Scientist: A tyrosine stands out on one of the target's strands, with arginines and histidines nearby. The target is a CHC2-type zinc finger domain-containing protein from a marine sediment metagenome.

Its sequence is: MLAMERSHEGRSTGASSAVYPPGEAPNGRGTERERQNMPGVDFSVLRREITMQQVLDLLDFQATSHSGDQLHGPCPVHGSTSAGSRVFSVNLSRGRYYCHKCESQGNQLELWSAVRDLPLYDAAVDLCGMLGREVPWIEQW

The starting 76-residue minibinder is: RRFRFRRGRIMTPAEEREYERELRRLRRRLDRLHRRMERENDPAAKERLYDRHFEVMIDYWDILEDYEALRAEAAR

Here is the predicted structure of the unmutated complex.
């Protein structure tokens, strides 16, 4: 199932010389080639508007403990086999996660990227689709 | 706070050294917390150490992100 959705990101390798959307969000070299230049994604909008809780809900994360604004539970990145595992930590207010076992870490977009094994750009687009929202494209100026 | 971008996004050598010093300080604190976690046998105390370690880890990664962004800009 997920393999087909991951295949969609491979299409971004098409070499189209037509328009150069504002692909500068991942840095001026983020899309490598002008032909394959995909429009930039405004990651700051996504980090602000998509919450860690939304991503955890999509992952069906089952916390084993809650202490202040931090959650613990089984790691969805490496796939903890024990439902009682506490090696995966999330700070909801800071939008950060860390696994004490596999050492994966990041914000909610990077969590989705790591779990789905997608590059960050493709993970952001995929996540928008899963949540039914528009991708915040960056226009060039 | 001393770790924010300056105008023009170019970090001075003194600012770079300050970032590096802070990252080393936080790394040492993380190592100490890790060793305490390994020695701790009480589950509740161990979980509190996990929380402290994670809070310091978040601070470390935030500072590291700023530092790496500034270094990448300077390399342009």
């Amino acid at each position: 199932m997920l393999a087909m959705e991951r295949s969609h990101e491979g299409r971004s390798t098409g070499a189209s010389s037509a328009v150069y959307p504002p692909g500068e969000a991942p840095n001026g070299r983020g899309t490598e080639r002008e032909r394959q230049n995909m429009p930039g994604v405004d990651f700051s909008v996504l980090r602000r508007e998509i919450t860690m809780q939304q991503v955890l809900d999509l992952l069906d994360f089952q916390a084993t403990s809650h202490s202040g604004d931090q959650l613990h539970g089984p790691c969805p990145v490496h796939g903890s086999t024990s439902a009682g595992s506490r090696v995966f930590s999330v700070n909801l207010s800071r939008g950060r996660y860390y696994c004490h076992k596999c050492e994966s870490q990041g914000n909610q977009l990077e969590l989705w990227s790591a779990v789905r094994d997608l590059p960050l750009y493709d993970a952001a687009v995929d996540l928008c689709g899963m949540l039914g929202r528009e991708v915040p494209w960056i226009e060039q100026w | 706070r001393r770790f924010r971008f300056r105008r023009g996004r170019i970090m001075t050598p003194a600012e770079e050294r300050e970032y590096e010093r802070e990252l080393r300080r936080l790394r040492r604190r993380l190592d100490r917390l890790h060793r305490r976690m390994e020695r701790e046998n009480d589950p509740a105390a161990k979980e509190r150490l996990y929380d402290r370690h994670f809070e310091v880890m978040i601070d470390y990664w935030d500072i590291l992100e700023d530092y790496e962004a500034l270094r990448a800009e300077a390399a342009r």

How do they meet?

Colleague: That tyrosine is the target's Y98, and the binder's second helix lies against it and the neighbouring strands. All structures and binding changes here come from computation, not measurement. Every mutation is in the binder, and each step is compared with the current lead.

Scientist: Does D51E with I58Y outperform the starting design?

Colleague: No, it is predicted to underperform badly. D51 hydrogen-bonds to target Q70 and H72, while I58 rests against target N91, R94 and R96. The variant has no reliable pose. Both side chains grow, so crowding is plausible, but either could be responsible.

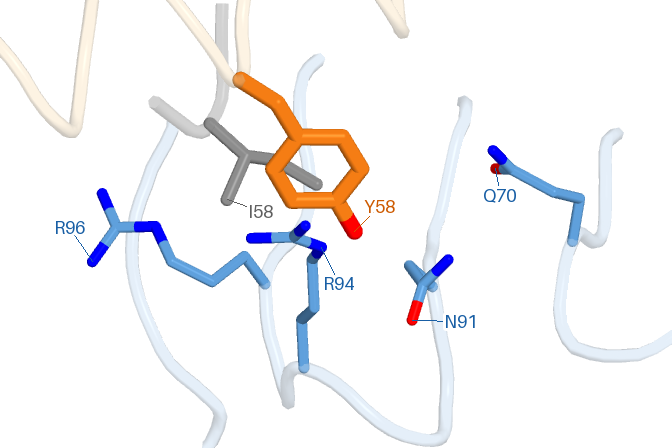
I58Y near target Q70, N91, R94 and R96, with the old side chain gray, the new one orange and target residues blue. Only one of the repeated predictions is pictured each time, with dashes for its possible hydrogen bonds; some don't hold up in repeat predictions, and the text doesn't count them.

Scientist: How does R76E affect the favourability of binding?

Colleague: It is essentially unaffected in the prediction. Neither residue holds a contact from the binder's tail, which probably explains why reversing the charge matters so little.

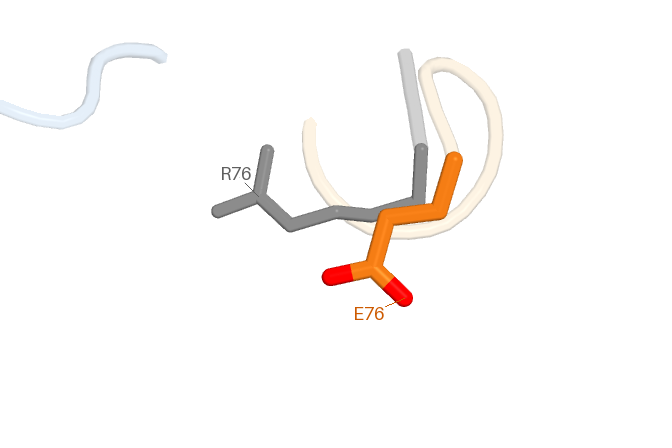
R76E, with no target residue close enough to draw.

Scientist: With E55D and I58A, does the binder become less sticky?

Colleague: Yes, it is predicted to be less sticky, and no convincing pose emerges. E55 only grazes target Q70, whereas I58 covers three target residues. Losing that cover may be the cost, though the mutations are not separated. We keep the starting design.

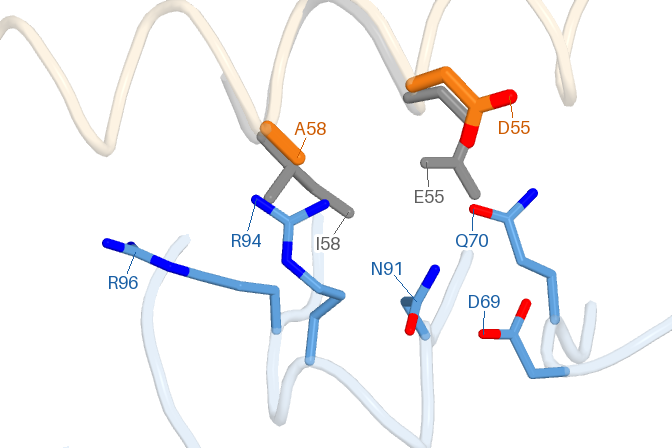
E55D and I58A on the earlier pose, near target Q70, N91, R94 and R96.

Scientist: Does binding survive R76Q intact?

Colleague: Yes, predicted binding is intact. The tail still makes no lasting contact. The pose shifts, bringing binder Y50 against target H72 and S89 while other contacts lapse, with no net benefit.

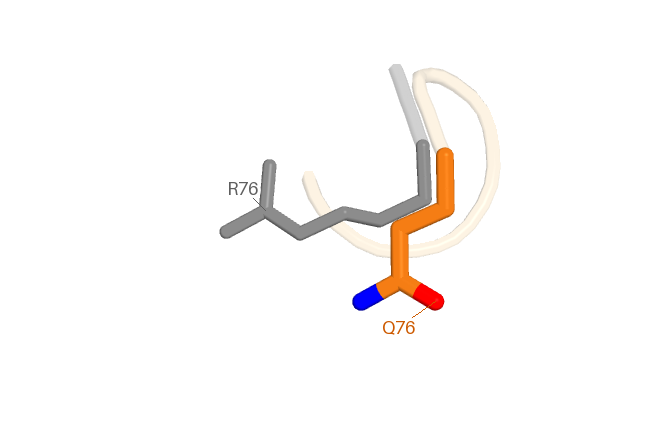
R76Q, with no target residue within drawing range.

Scientist: Does Y50M reduce affinity?

Colleague: No, predicted affinity increases greatly, making this the current lead. On the second helix, Y50 only brushes target H72, R86 and H100, whereas methionine settles against V87 and H100. Binder D51 trades its hydrogen bond to target Q70 for a salt bridge to R86, and binder E47 leaves S65 and H72 to lie along R86. A flexible, nonpolar chain may fit these loops better than a rigid ring.

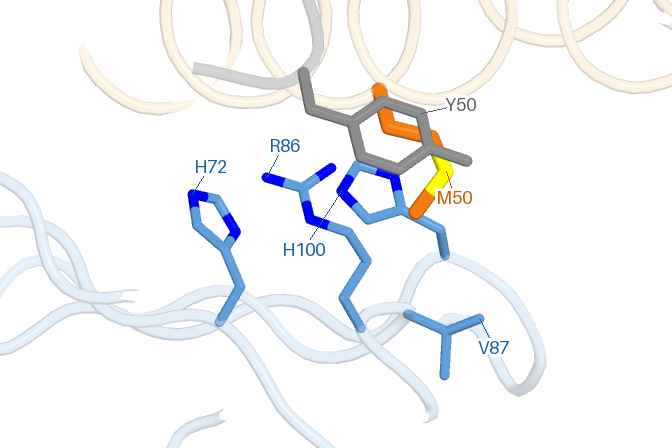
Y50M among target H72, R86, V87 and H100.

Scientist: What does F54Q do to binding?

Colleague: Decline, and a steep one in the prediction. F54 sits mid-interface against target Q70, S89, V90, N91, Y97 and Y98. With glutamine there is no dependable pose, suggesting that this patch needs a broad hydrophobic side chain.

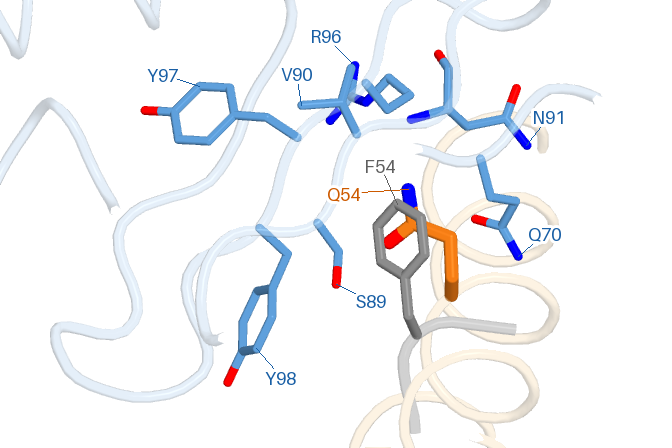
F54Q facing target Q70, S89, V90, N91, R96, Y97 and Y98.

Scientist: Does M50A outperform the current lead?

Colleague: No, it is predicted to underperform. Alanine still touches target H100 but loses V87, and binder H53 slips off H100. A lone methyl group probably offers these loops too little.

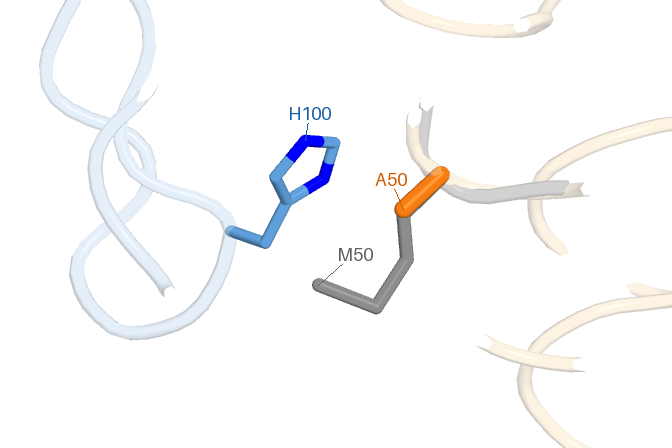
M50A beside target H100.

Scientist: What does F54I do to the favourability of binding?

Colleague: It goes down in the prediction. Isoleucine keeps most of the ring's partners but loses target Q70, and the shifted pose breaks binder D51's salt bridge to target R86. Hydrophobicity appears to help, with the ring's size and shape adding more.

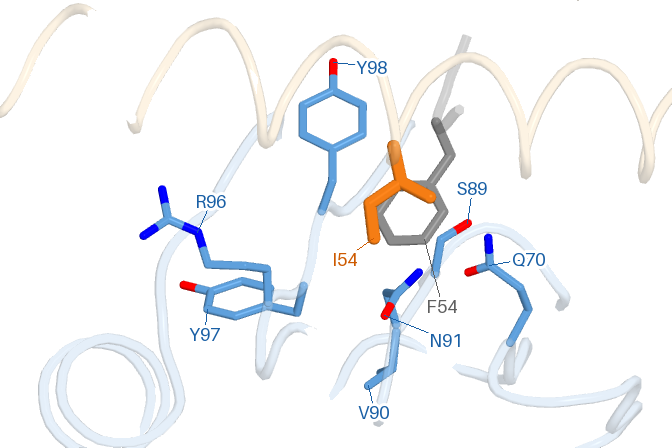
F54I near target Q70, S89, V90, N91, Y97 and Y98.

Scientist: Is the binder less sticky with W61M?

Colleague: No, it is predicted to be stickier, and becomes the current lead. Tryptophan lies against target R96 and Q105, hydrogen-bonding to the latter. Methionine gives up that bond but touches both, reaches G106 and gains a backbone hydrogen bond with R96. Binder D59 also pairs with target R94. The slimmer side chain may let the helix seat better.

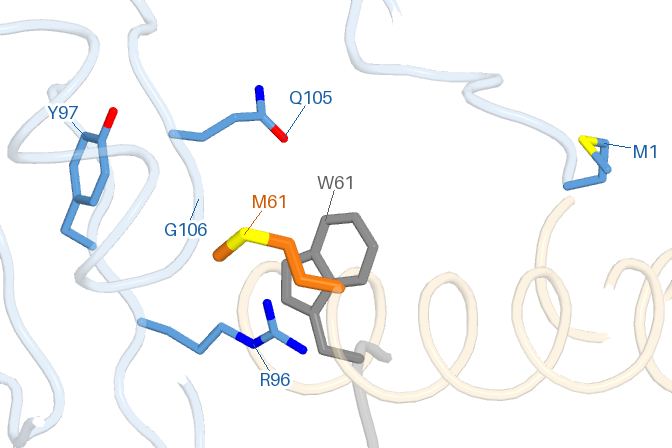
W61M near target R96, Y97, Q105 and G106.

Scientist: Does binding survive R27A?

Colleague: Yes, it is modelled as intact. This position on the first helix has no persistent target contact before or after.

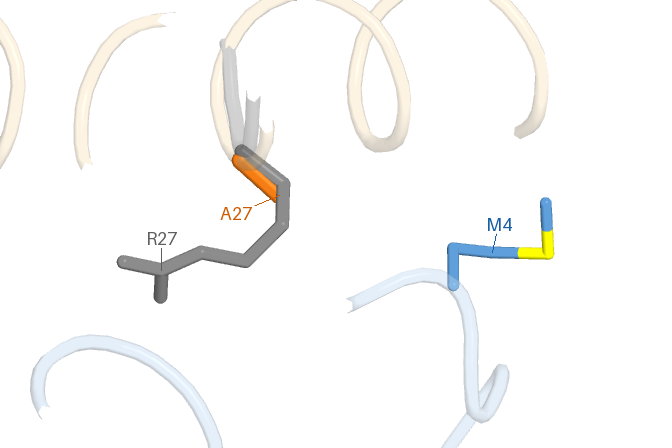
R27A with target M4.

Scientist: Do E47Q and H53N together reduce affinity?

Colleague: Yes, predicted affinity falls sharply. E47 forms a salt bridge with target R86, which neutral glutamine cannot replace. H53 leans on target Y98 and H100, which the smaller asparagine hardly reaches. Two supports go at once, so their shares are unknown.

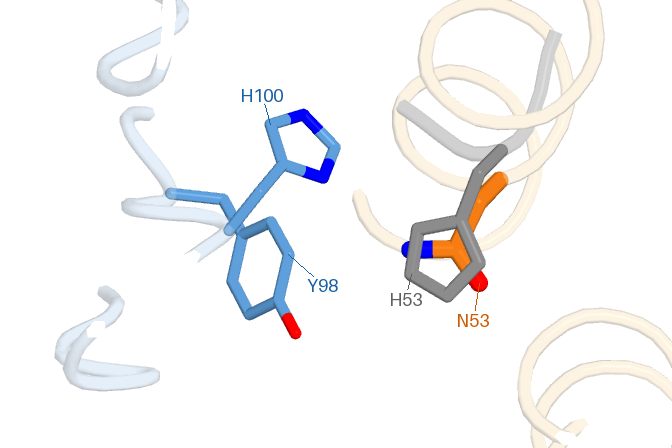
H53N beside target Y98 and H100.

Scientist: What is the binding consequence of L64I?

Colleague: None, by the prediction. Leucine touches L2 near the target's N-terminus and isoleucine loses it, so that contact seems dispensable.

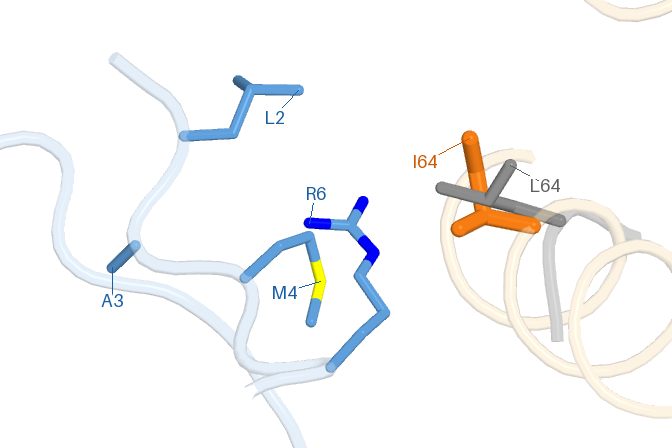
L64I near target L2, A3, M4 and R6.

Scientist: Does L64R with A69Y outperform the current lead?

Colleague: Yes, the pair is predicted to outperform it, and both are carried forward. The long, polar R64 exchanges the contact with target L2 for a hydrogen bond to Q105. Position 69 has no stable contact as either residue. The new bond is a plausible explanation, but neither mutation is tested alone.

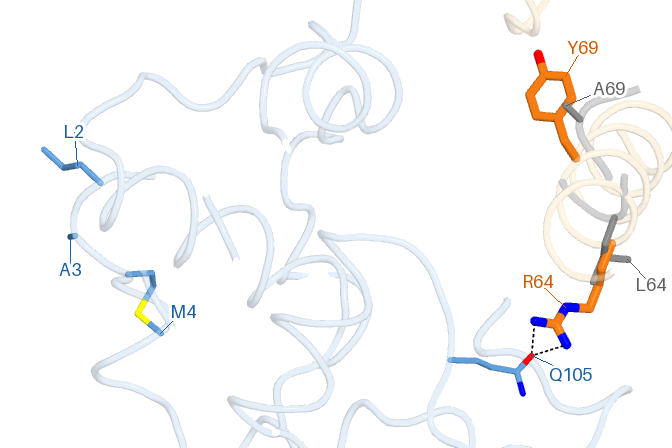
L64R and A69Y with target L2, A3, M4 and Q105.

Scientist: How does R4Q affect the favourability of binding?

Colleague: The computed favourability barely moves. Neither residue engages the target from this N-terminal loop. The shifted pose puts binder R2 near the like-charged target R94, without an evident penalty.

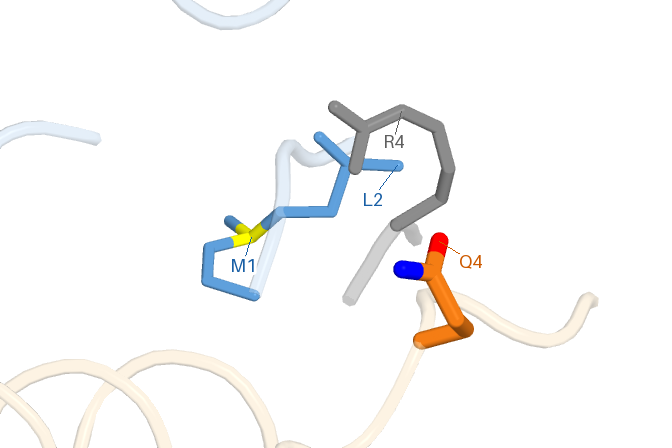
R4Q with target M1 and L2.

Scientist: Do F5R and E65D make the binder less sticky?

Colleague: No, it is predicted to be about equally sticky. Position 5 stays clear of the target. E65 forms salt bridges with target R47 and R96; the shorter aspartate keeps only R96 and approaches the negative target E110. Binder D51 also loses its salt bridge to R86. The contacts don't explain why this costs so little.

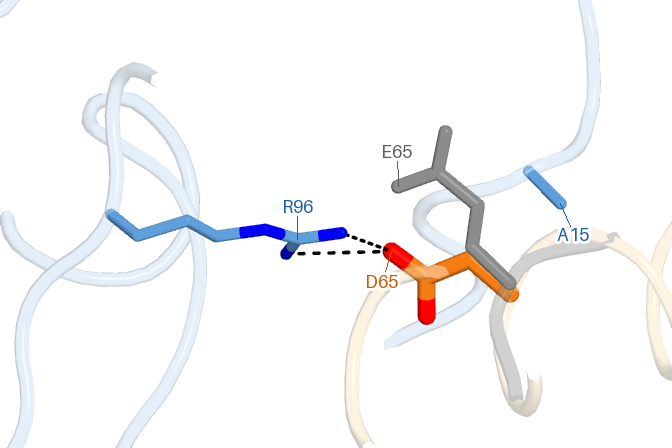
E65D near target A15 and R96.

Scientist: Does binding survive F5H with M50S?

Colleague: Yes, it is expected to hold about level. Position 5 again makes no contact. In the current lead, M50 rests only on target H100, and serine replaces that packing with a hydrogen bond. This may compensate in a way alanine cannot, though the lead differs and a second mutation is present.

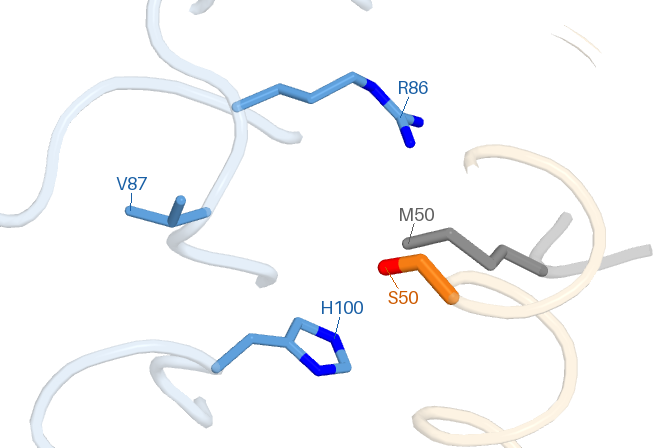
M50S near target R86, V87 and H100.

Scientist: Does R1K reduce affinity?

Colleague: No, predicted affinity is steady. The N-terminal arginine has no regular partner, and lysine comes near the positive target R94 at no apparent cost.

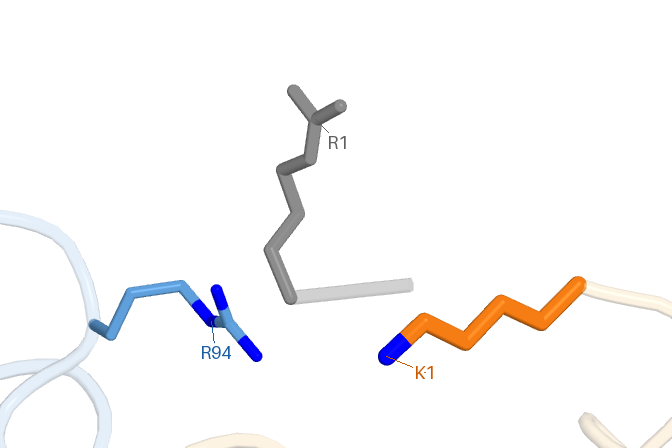
R1K near target R94.

Scientist: Which design comes out best?

Colleague: The one carrying Y50M, W61M, L64R and A69Y. It has a confidently modelled interface and is predicted to bind far better than the start.

Its sequence is: RRFRFRRGRIMTPAEEREYERELRRLRRRLDRLHRRMERENDPAAKERLMDRHFEVMIDYMDIREDYEYLRAEAAR

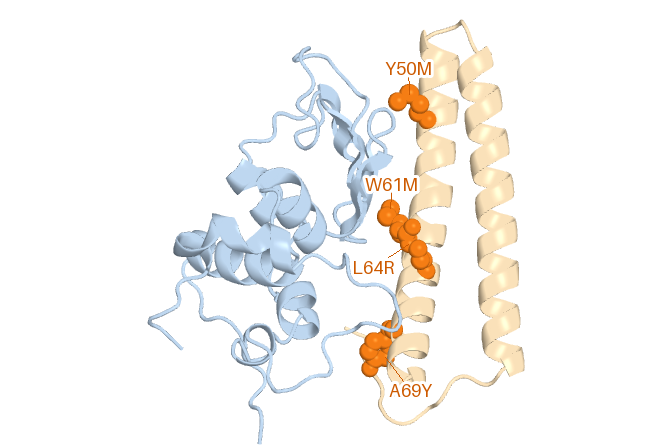
The final complex, with the target pale blue, the binder pale orange and side chains that differ from the start as orange spheres.

Scientist: So what does this target want from a binder?

Colleague: The predictions favour a helix with a hydrophobic centre across the target's strands: phenylalanine at 54, flanked by M57 on target Y98 and I58 on N91, R94 and R96. Methionine beats the original aromatic residues at 50, by target H100, and at 61, by Q105 and G106, although a hydrogen-bonding serine also seems tolerated at 50.

Around that centre, the favoured design sets acids against target arginines: E47 and D51 with R86, D59 with R94, D62 with R94 and R96, and E65 with R47 and R96. Binder H53 leans on target Y98, and R64 offers a hydrogen bond to Q105.

The predictions argue against a polar or smaller residue at 54, alanine at 50, and giving up E47 and H53 together. They also suggest caution about resizing I58, though that evidence comes only from paired mutations. Changes at the binder's termini make little predicted difference.